Student: What is the target, and where does the nanobody sit?

Tutor: It is a bacterial DUF4440 domain-containing protein. The site combines hydrophobic strand residues with a helix and neighbouring loops. All structures and binding effects here are computed, not measured.

Student: The target sequence is: MEAIRAAMDHLIDRATNYDIDALQSIYHDDFHTTLVAPDSTVTTFNKQEFIEHFRKQADAGKHQLNTWAEWHDFHILGDTGVSVLTRKHSGMNNQEMKLLCNIEWRFEDGRWQVLREAIFMQPLDS

The starting nanobody is: EVQLVESGGRLVRTGGSLRLSCAASGRIFSSYLIGWFRQAPGKEREVVAAINNNDGNTWHADFVKGRFTISRDNAKNTVYLQMNSLKPEDTAVYYCAAFVDFYGLPLVHYWGQGTQVTVSS

Predicted complex (target, then binder):
């Protein structure tokens, strides 16, 4: 349990600082993420697409992303794990949104890697 | 069934001004931005300016700051782009869009038809 907590803290730290090399190691090669907009519109990225977005942000000199997180649950069963947390981000024009994240982990190659992520995007006051 | 209808694109001289209008109909959630993208010949669409649907805060791309201003008339459900000090490189098709922002990536859910702006020397 503490191992997934430490892995998630590491992910937040590296991603919010656009550490592309760390992200390549943290995300499983079969990773994909599902983004659900407030109107239920769905967008999906594979690992390459997701990391390329962070690379573009780093090249543009963007400031550190919001590091705030609120833990709701986590569970380990053998070499698999799940973490549920809420994140915040300030996007274009400082609009704050909550991101309710369900993250599926796999222990492989001696480390916990993110296999899948579902992100539900919500406004702060709705 | 959100619909966005742009108007106001035309030919103007360098240094001129032009106001684009985007009439919106249908429900757009408070978490969305409404804004303007442009596509110059041979280039990809790029976001120019946006306004938050919830609080009305505005954002402008650096390449238009000081020259373009986005605004909204809530009574008419219309978003405007006031373009001043126009340059030939502002020549493009301008699109109204409703979108969400994911860590700097605009995920556009609704596009207008586009309106052509041409700036002559």
């Amino acid at each position: 349990m503490e191992a997934i907590r430490a892995a998630m803290d590491h992910l937040i730290d590296r991603a919010t600082n656009y550490d592309i090399d760390a992200l390549q190691s943290i995300y499983h090669d079969d990773f994909h993420t599902t983004l659900v907009a407030p109107d239920s519109t769905v967008t999906t990225f594979n690992k390459q697409e997701f990391i390329e977005h962070f690379r573009k942000q780093a090249d543009a000199g963007k400031h550190q992303l919001n590091t705030w997180a609120e833990w709701h649950d986590f569970h380990i069963l053998g070499d698999t794990g799940v973490s549920v947390l809420t994140r915040k981000h300030s996007g274009m024009n400082n609009q704050e949104m909550k991101l309710l994240c369900n993250i599926e982990w796999r222990f492989e190659d001696g480390r916990w890697q993110v296999l899948r992520e579902a992100i539900f995007m919500q406004p702060l006051d709705s | 069934e959100v619909q966005l209808v742009e108007s106001g694109g035309r030919l103007v001289r360098t240094g001129g001004s032009l106001r684009l209008s985007c009439a919106a109909s249908g429900r757009i959630f408070s978490s969305y931005l409404i804004g303007w993208f442009r596509q110059a010949p041979g280039k990809e669409r790029e976001v120019v300016a946006a306004i938050n649907n919830n609080d009305g805060n505005t954002w402008h791309a650096d390449f238009v700051k000081g020259r373009f201003t986005i605004s909204r008339d809530n009574a008419k459900n219309t978003v405007y782009l006031q373009m001043n000090s126009l340059k030939p490189e502002d020549t493009a098709v301008y699109y109204c869009a409703a979108f969400v922002d994911f860590y700097g990536l605009p995920l556009v859910h609704y596009w207008g038809q586009g309106t052509q702006v041409t700036v002559s020397s």

Numbering runs sequentially along each chain, not by an antibody scheme. What do binder mutations F29R, Y103Q and H109M do together?

Tutor: In CDR1, Phe29 touches target Pro38 and Asp39. In CDR3, Tyr103 packs against target Leu65, His89 and Leu99, and His109 against Thr41. The mutant is predicted to be harmless but no better, so the starting design remains the baseline. Gln103 trades target Leu99 for Phe54, Met109 reaches Asp39, and Arg29 makes little contact. Gains and losses may cancel.

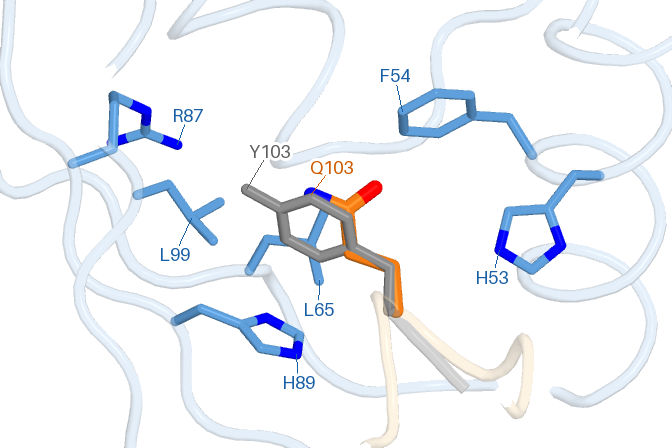
Y103Q near target His53, Phe54, Leu65, His89 and Leu99, with the old side chain gray, the new orange and target residues blue. Here and below, any dashes link polar atoms that lie close in one sampled model; the discussion ignores those that don't recur across predictions.

Student: What about F99Y with H109K?

Tutor: Both lie in CDR3, where Phe99 touches target Met92 and His109 touches Thr41. The mutant outperforms in silico and becomes the baseline. Tyr99 keeps its contact, while Lys109 forms a salt bridge with target Asp39 and a hydrogen bond with Thr41. Charge pairing plausibly helps, though neither mutation is tested alone.

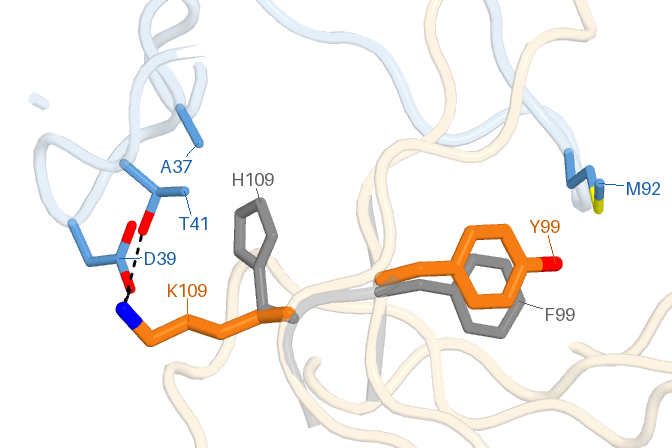
H109K and F99Y near target Asp39, Thr41 and Met92.

Student: And Y32D with D101L?

Tutor: CDR1's Tyr32 hydrogen-bonds to target Asp39. CDR3's Asp101 touches target Met92, and its backbone bonds to His89. The pair is predicted to be very harmful, and no reliable pose emerges. Asp32 might repel target Asp39, and leucine may suit a polar position poorly.

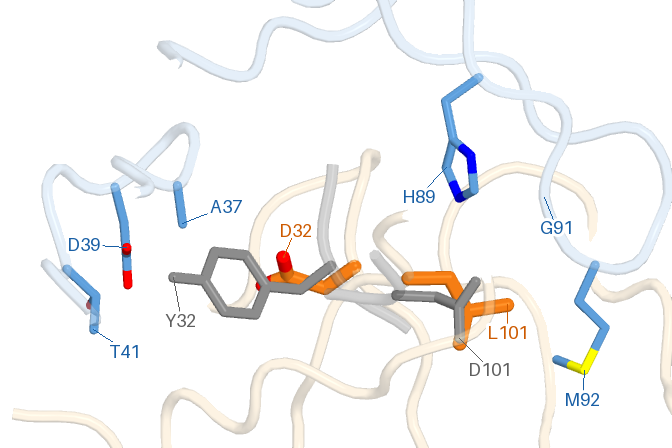
D101L and Y32D near target Asp39, His89 and Met92.

Student: Does S31T alone matter?

Tutor: Ser31 in CDR1 rests against target Pro38 and Pro123. The mutant underperforms badly in silico and cannot be placed confidently. Perhaps threonine's extra methyl group crowds this spot or alters the loop.

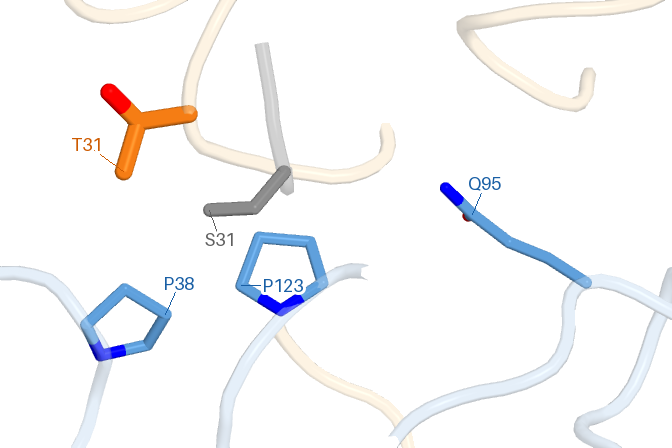
S31T near target Pro38, Gln95 and Pro123.

Student: How about S31D, D101V and L105N?

Tutor: Ser31 touches those target prolines, Asp101 touches target Met92, and CDR3's Leu105 lies against target Phe45 and His53. The combination is predicted to be harmful. With the pose uncertain, losing leucine's hydrophobic packing is only one possible cause.

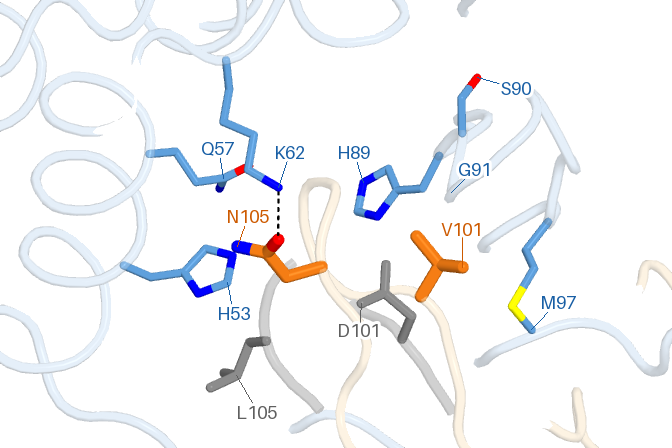
D101V and L105N near target His53, Gln57 and His89.

Student: What happens with L33Y, N52S and Y103M?

Tutor: Leu33 in CDR1 and Asn52 in CDR2 graze the target loop around Asn93, while Tyr103 meets target Leu65, His89 and Leu99. In silico, the mutant underperforms by a wide margin, with no dependable pose. Added bulk at position 33 or a poor methionine fit could be responsible.

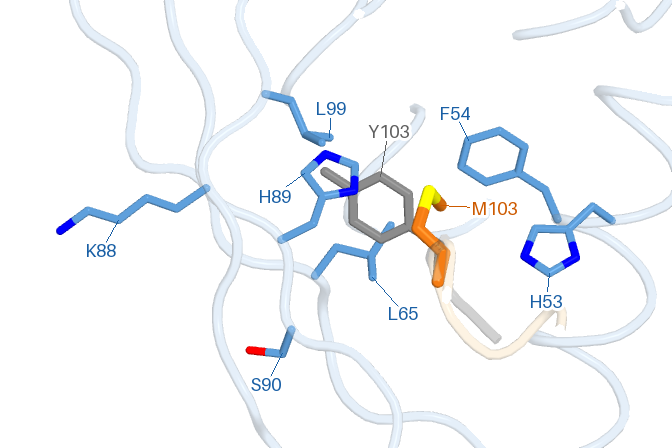
Y103M near target His53, Leu65, His89 and Leu99.

Student: And Y32P by itself?

Tutor: Tyr32 packs against target Asp39 and hydrogen-bonds to it. Proline is predicted to be harmful. It only skims target Pro38, Asp39 and Gln95, and neighbouring binder contacts disappear too. It probably lacks tyrosine's reach and may distort CDR1.

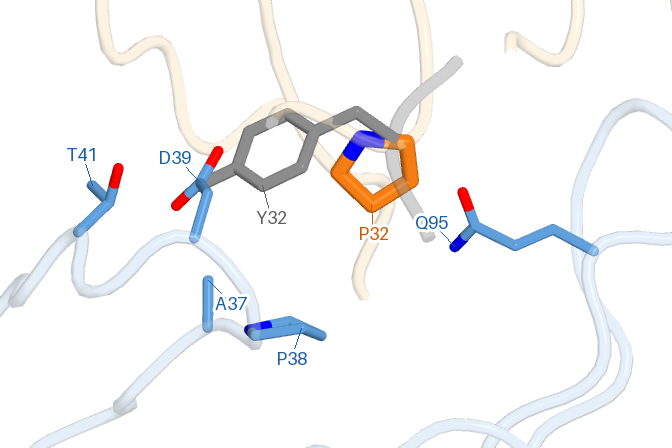
Y32P near target Pro38, Asp39 and Gln95.

Student: What of N52S with V100T?

Tutor: Asn52 brushes target Asn93 and Gln95, and CDR3's Val100 sits against target Met121. This mutant underperforms in silico. Ser52 stays peripheral, while Thr100 hardly meets the methionine, suggesting that a hydroxyl replaces a methyl poorly at this hydrophobic contact. N52S may also contribute.

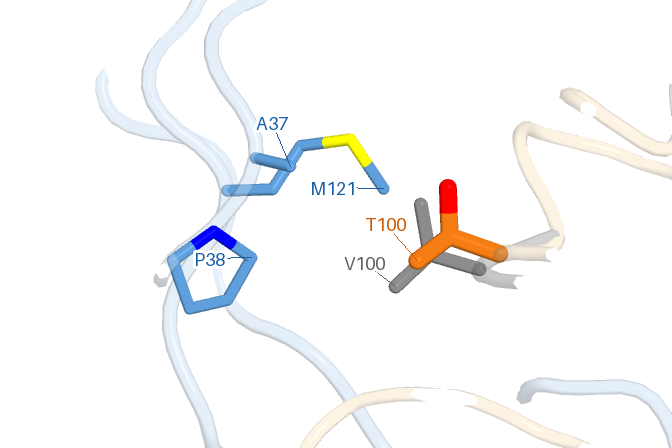
V100T near target Ala37, Pro38 and Met121.

Student: What does D101S do alone?

Tutor: Asp101 contacts target Met92 and, through its own backbone, His89. Serine is predicted to be very harmful, leaving no trustworthy pose. The mutants carrying leucine or valine here also fall behind, so aspartate may support CDR3's shape. Its contacts alone do not explain so large a loss.

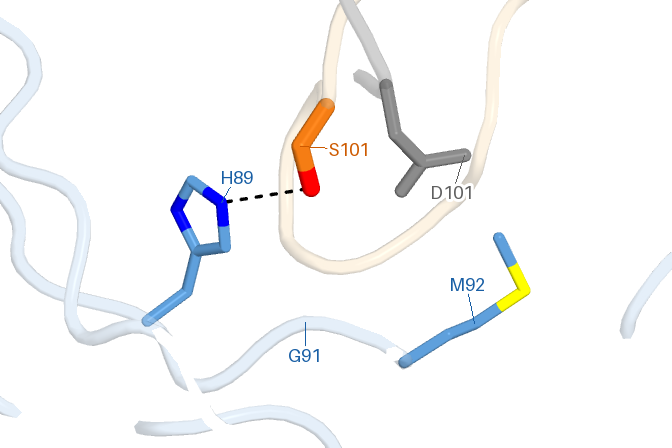
D101S near target His89, Gly91 and Met92.

Student: How do F29N, I51Q and F102S fare?

Tutor: Phe29 touches target Asp39, and CDR2's Ile51 grazes Asn93. CDR3's Phe102 nestles among target Leu35, Phe50, Ile119 and Met121. Together the mutations underperform in silico. Asn29 and Gln51 make only faint contact, and Ser102 loses target Phe50 and Ile119. Underfilling that hydrophobic patch is a likely cost.

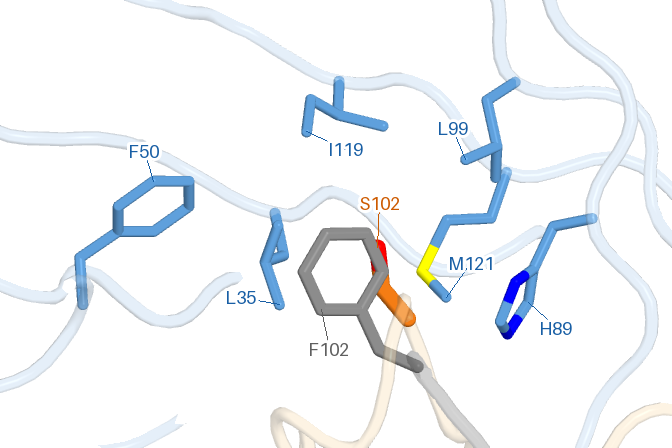
F102S near target Leu35, Phe50, Ile119 and Met121.

Student: And A50V, N52Q and W59Y, all in CDR2?

Tutor: Trp59 lies against target Met92 and Asn93, a loop that Ala50 and Asn52 only brush. The set is predicted to be strongly harmful, and its placement is unresolved. A smaller ring with bulkier neighbours may fit that loop poorly.

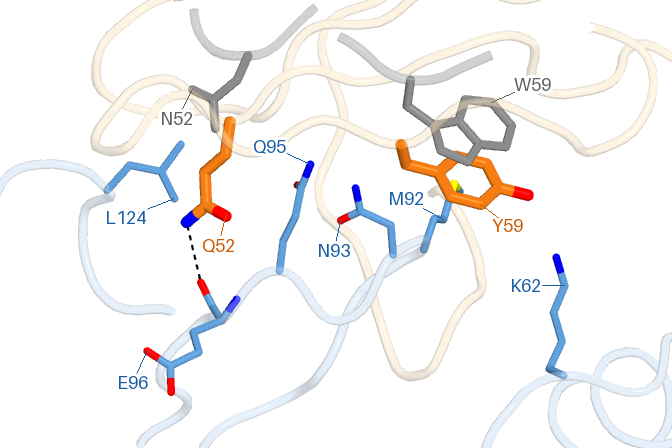
W59Y and N52Q near target Met92, Asn93 and Gln95.

Student: What about A50L, T58A and W59F in the same region?

Tutor: Ala50 lightly touches target Met92, Thr58 grazes Asn93, and Trp59 packs against both. The mutant underperforms in silico. Phe59 keeps those partners and Leu50 packs against Met92, but the pose shifts and binder Phe102 loses target Met121. The rearrangement may cost more than the new contacts provide.

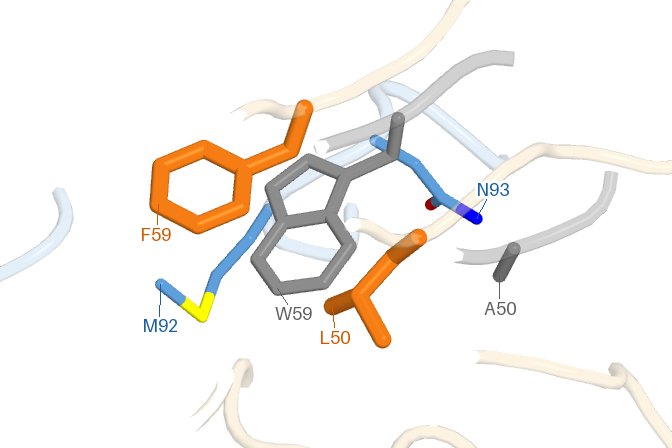
W59F and A50L near target Met92 and Asn93.

Student: What does L33N do?

Tutor: Leu33 has only glancing contact with target Met92, Asn93 and Gln95. The mutation is predicted to be helpful and joins the baseline. Asn33 has no stable target contact, but the pose shifts: binder Tyr32 moves its hydrogen bond from target Asp39 to Thr43, and binder Ser31 meets Thr41. The benefit seems indirect, perhaps from letting CDR1 settle along that strand.

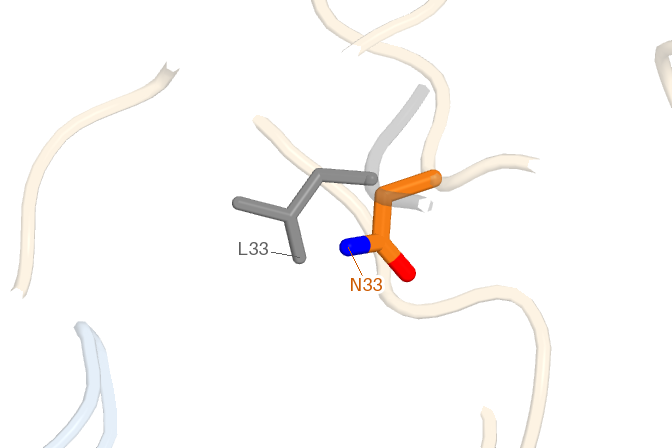
L33N, with the old binder laid onto the new pose and no target residue close enough to draw.

Student: And S30L, N54R and Y103Q?

Tutor: CDR1's Ser30 grazes target Asp39, and CDR2's Asn54 has no steady partner. Tyr103 now packs against target Phe54, Leu65, His89 and Leu99. Outperforming in silico, this mutant becomes the baseline. Gln103 keeps most of that packing and hydrogen-bonds through its side chain to target Gln57, while binder Gly104 pairs backbones with target Ser90. Leu30 and Arg54 make little or no contact. Glutamine's amide may suit the shifted pose, since the earlier mutant containing Y103Q brings no gain, but neither mutant isolates it.

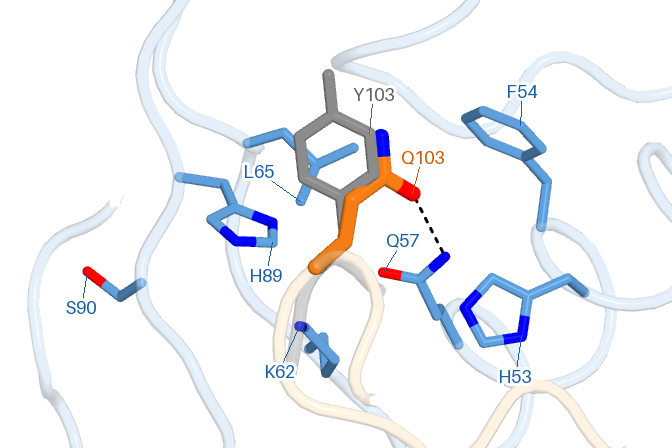
Y103Q near target Phe54, Gln57, Lys62, Leu65 and His89.

Student: How does Y32P behave here, alongside V100S?

Tutor: Tyr32 lies against target Thr41 and Thr43, and Val100 against target Thr43 and Met121. The pair is predicted to be harmful. The pose moves, Pro32 meets target Pro38, Ser100 makes only light contacts, and binder framework Glu44 loses its salt bridge to target Arg55. Both shorter side chains probably give up useful packing.

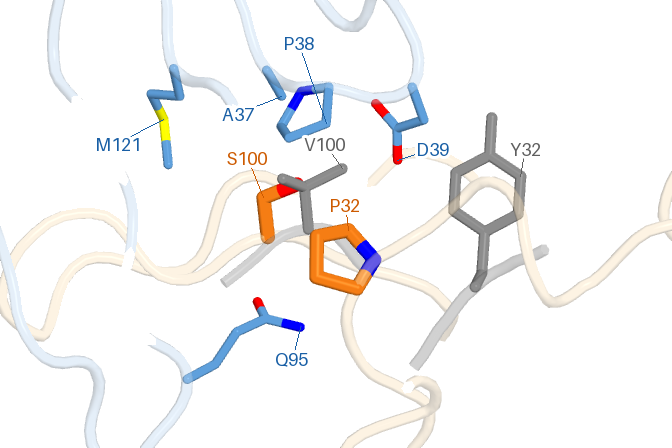
Y32P and V100S near target Pro38, Asp39 and Met121, with the old binder laid onto the new pose.

Student: What about V100T, Q103Y and K109D?

Tutor: Val100 touches target Thr43 and Met121, and Gln103 bonds to target Gln57. Lys109 now lies along target Thr43 and Phe45, bonding to Thr44's backbone. The mutant underperforms severely in silico, without a credible pose. Aspartate lacks lysine's reach and hydrogen-bond donor, which may matter, though either other mutation could share the blame.

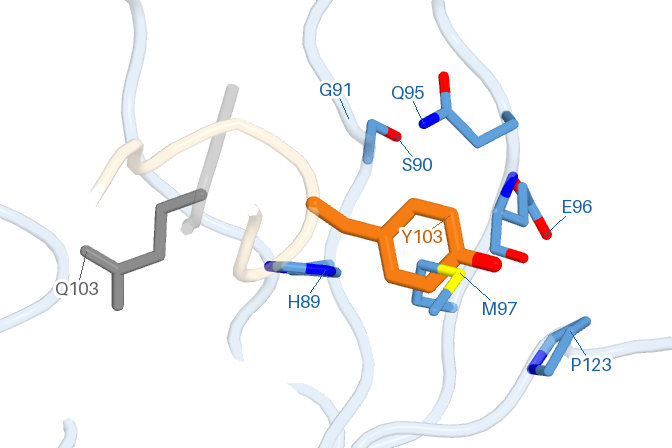
Q103Y near target His89, Ser90 and Met97, with the mutant laid onto the baseline's pose.

Student: Which design is best overall?

Tutor: The one carrying S30L, L33N, N54R, F99Y, Y103Q and H109K. It far outperforms the start in silico, with a moderately confident predicted interface.

Its sequence is: EVQLVESGGRLVRTGGSLRLSCAASGRIFLSYNIGWFRQAPGKEREVVAAINNRDGNTWHADFVKGRFTISRDNAKNTVYLQMNSLKPEDTAVYYCAAYVDFQGLPLVKYWGQGTQVTVSS

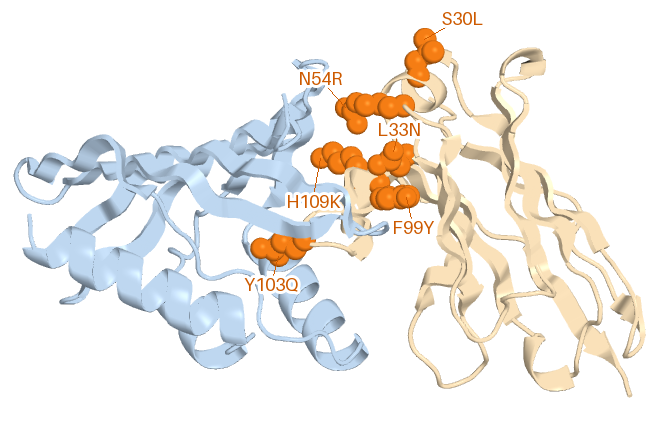
The final complex, with the target pale blue, the binder pale orange and side chains that differ from the start as orange spheres.

Student: So what does this target want from a binder?

Tutor: The predictions favor an interface led by CDR3, with a hydrophobic centre: aromatic Phe102 against target Leu35, Phe50, Ile119 and Met121, nonpolar Val100 against Met121, and Leu107 against Phe45. Binder Trp59 and Tyr99 supply rings around target Met92.

Around that centre, they favor side chains long enough to both pack and hydrogen-bond: Tyr32 to target Thr43, Gln103 to target Gln57, and Lys109 to target Thr44's backbone. They also favor keeping binder Ser31 and Asp101, and asparagine over leucine at position 33. They argue against proline at 32 and, less certainly because the mutations come in groups, against small polar residues at 100 or 102, smaller rings at 59, and acidic residues at 32 or 109.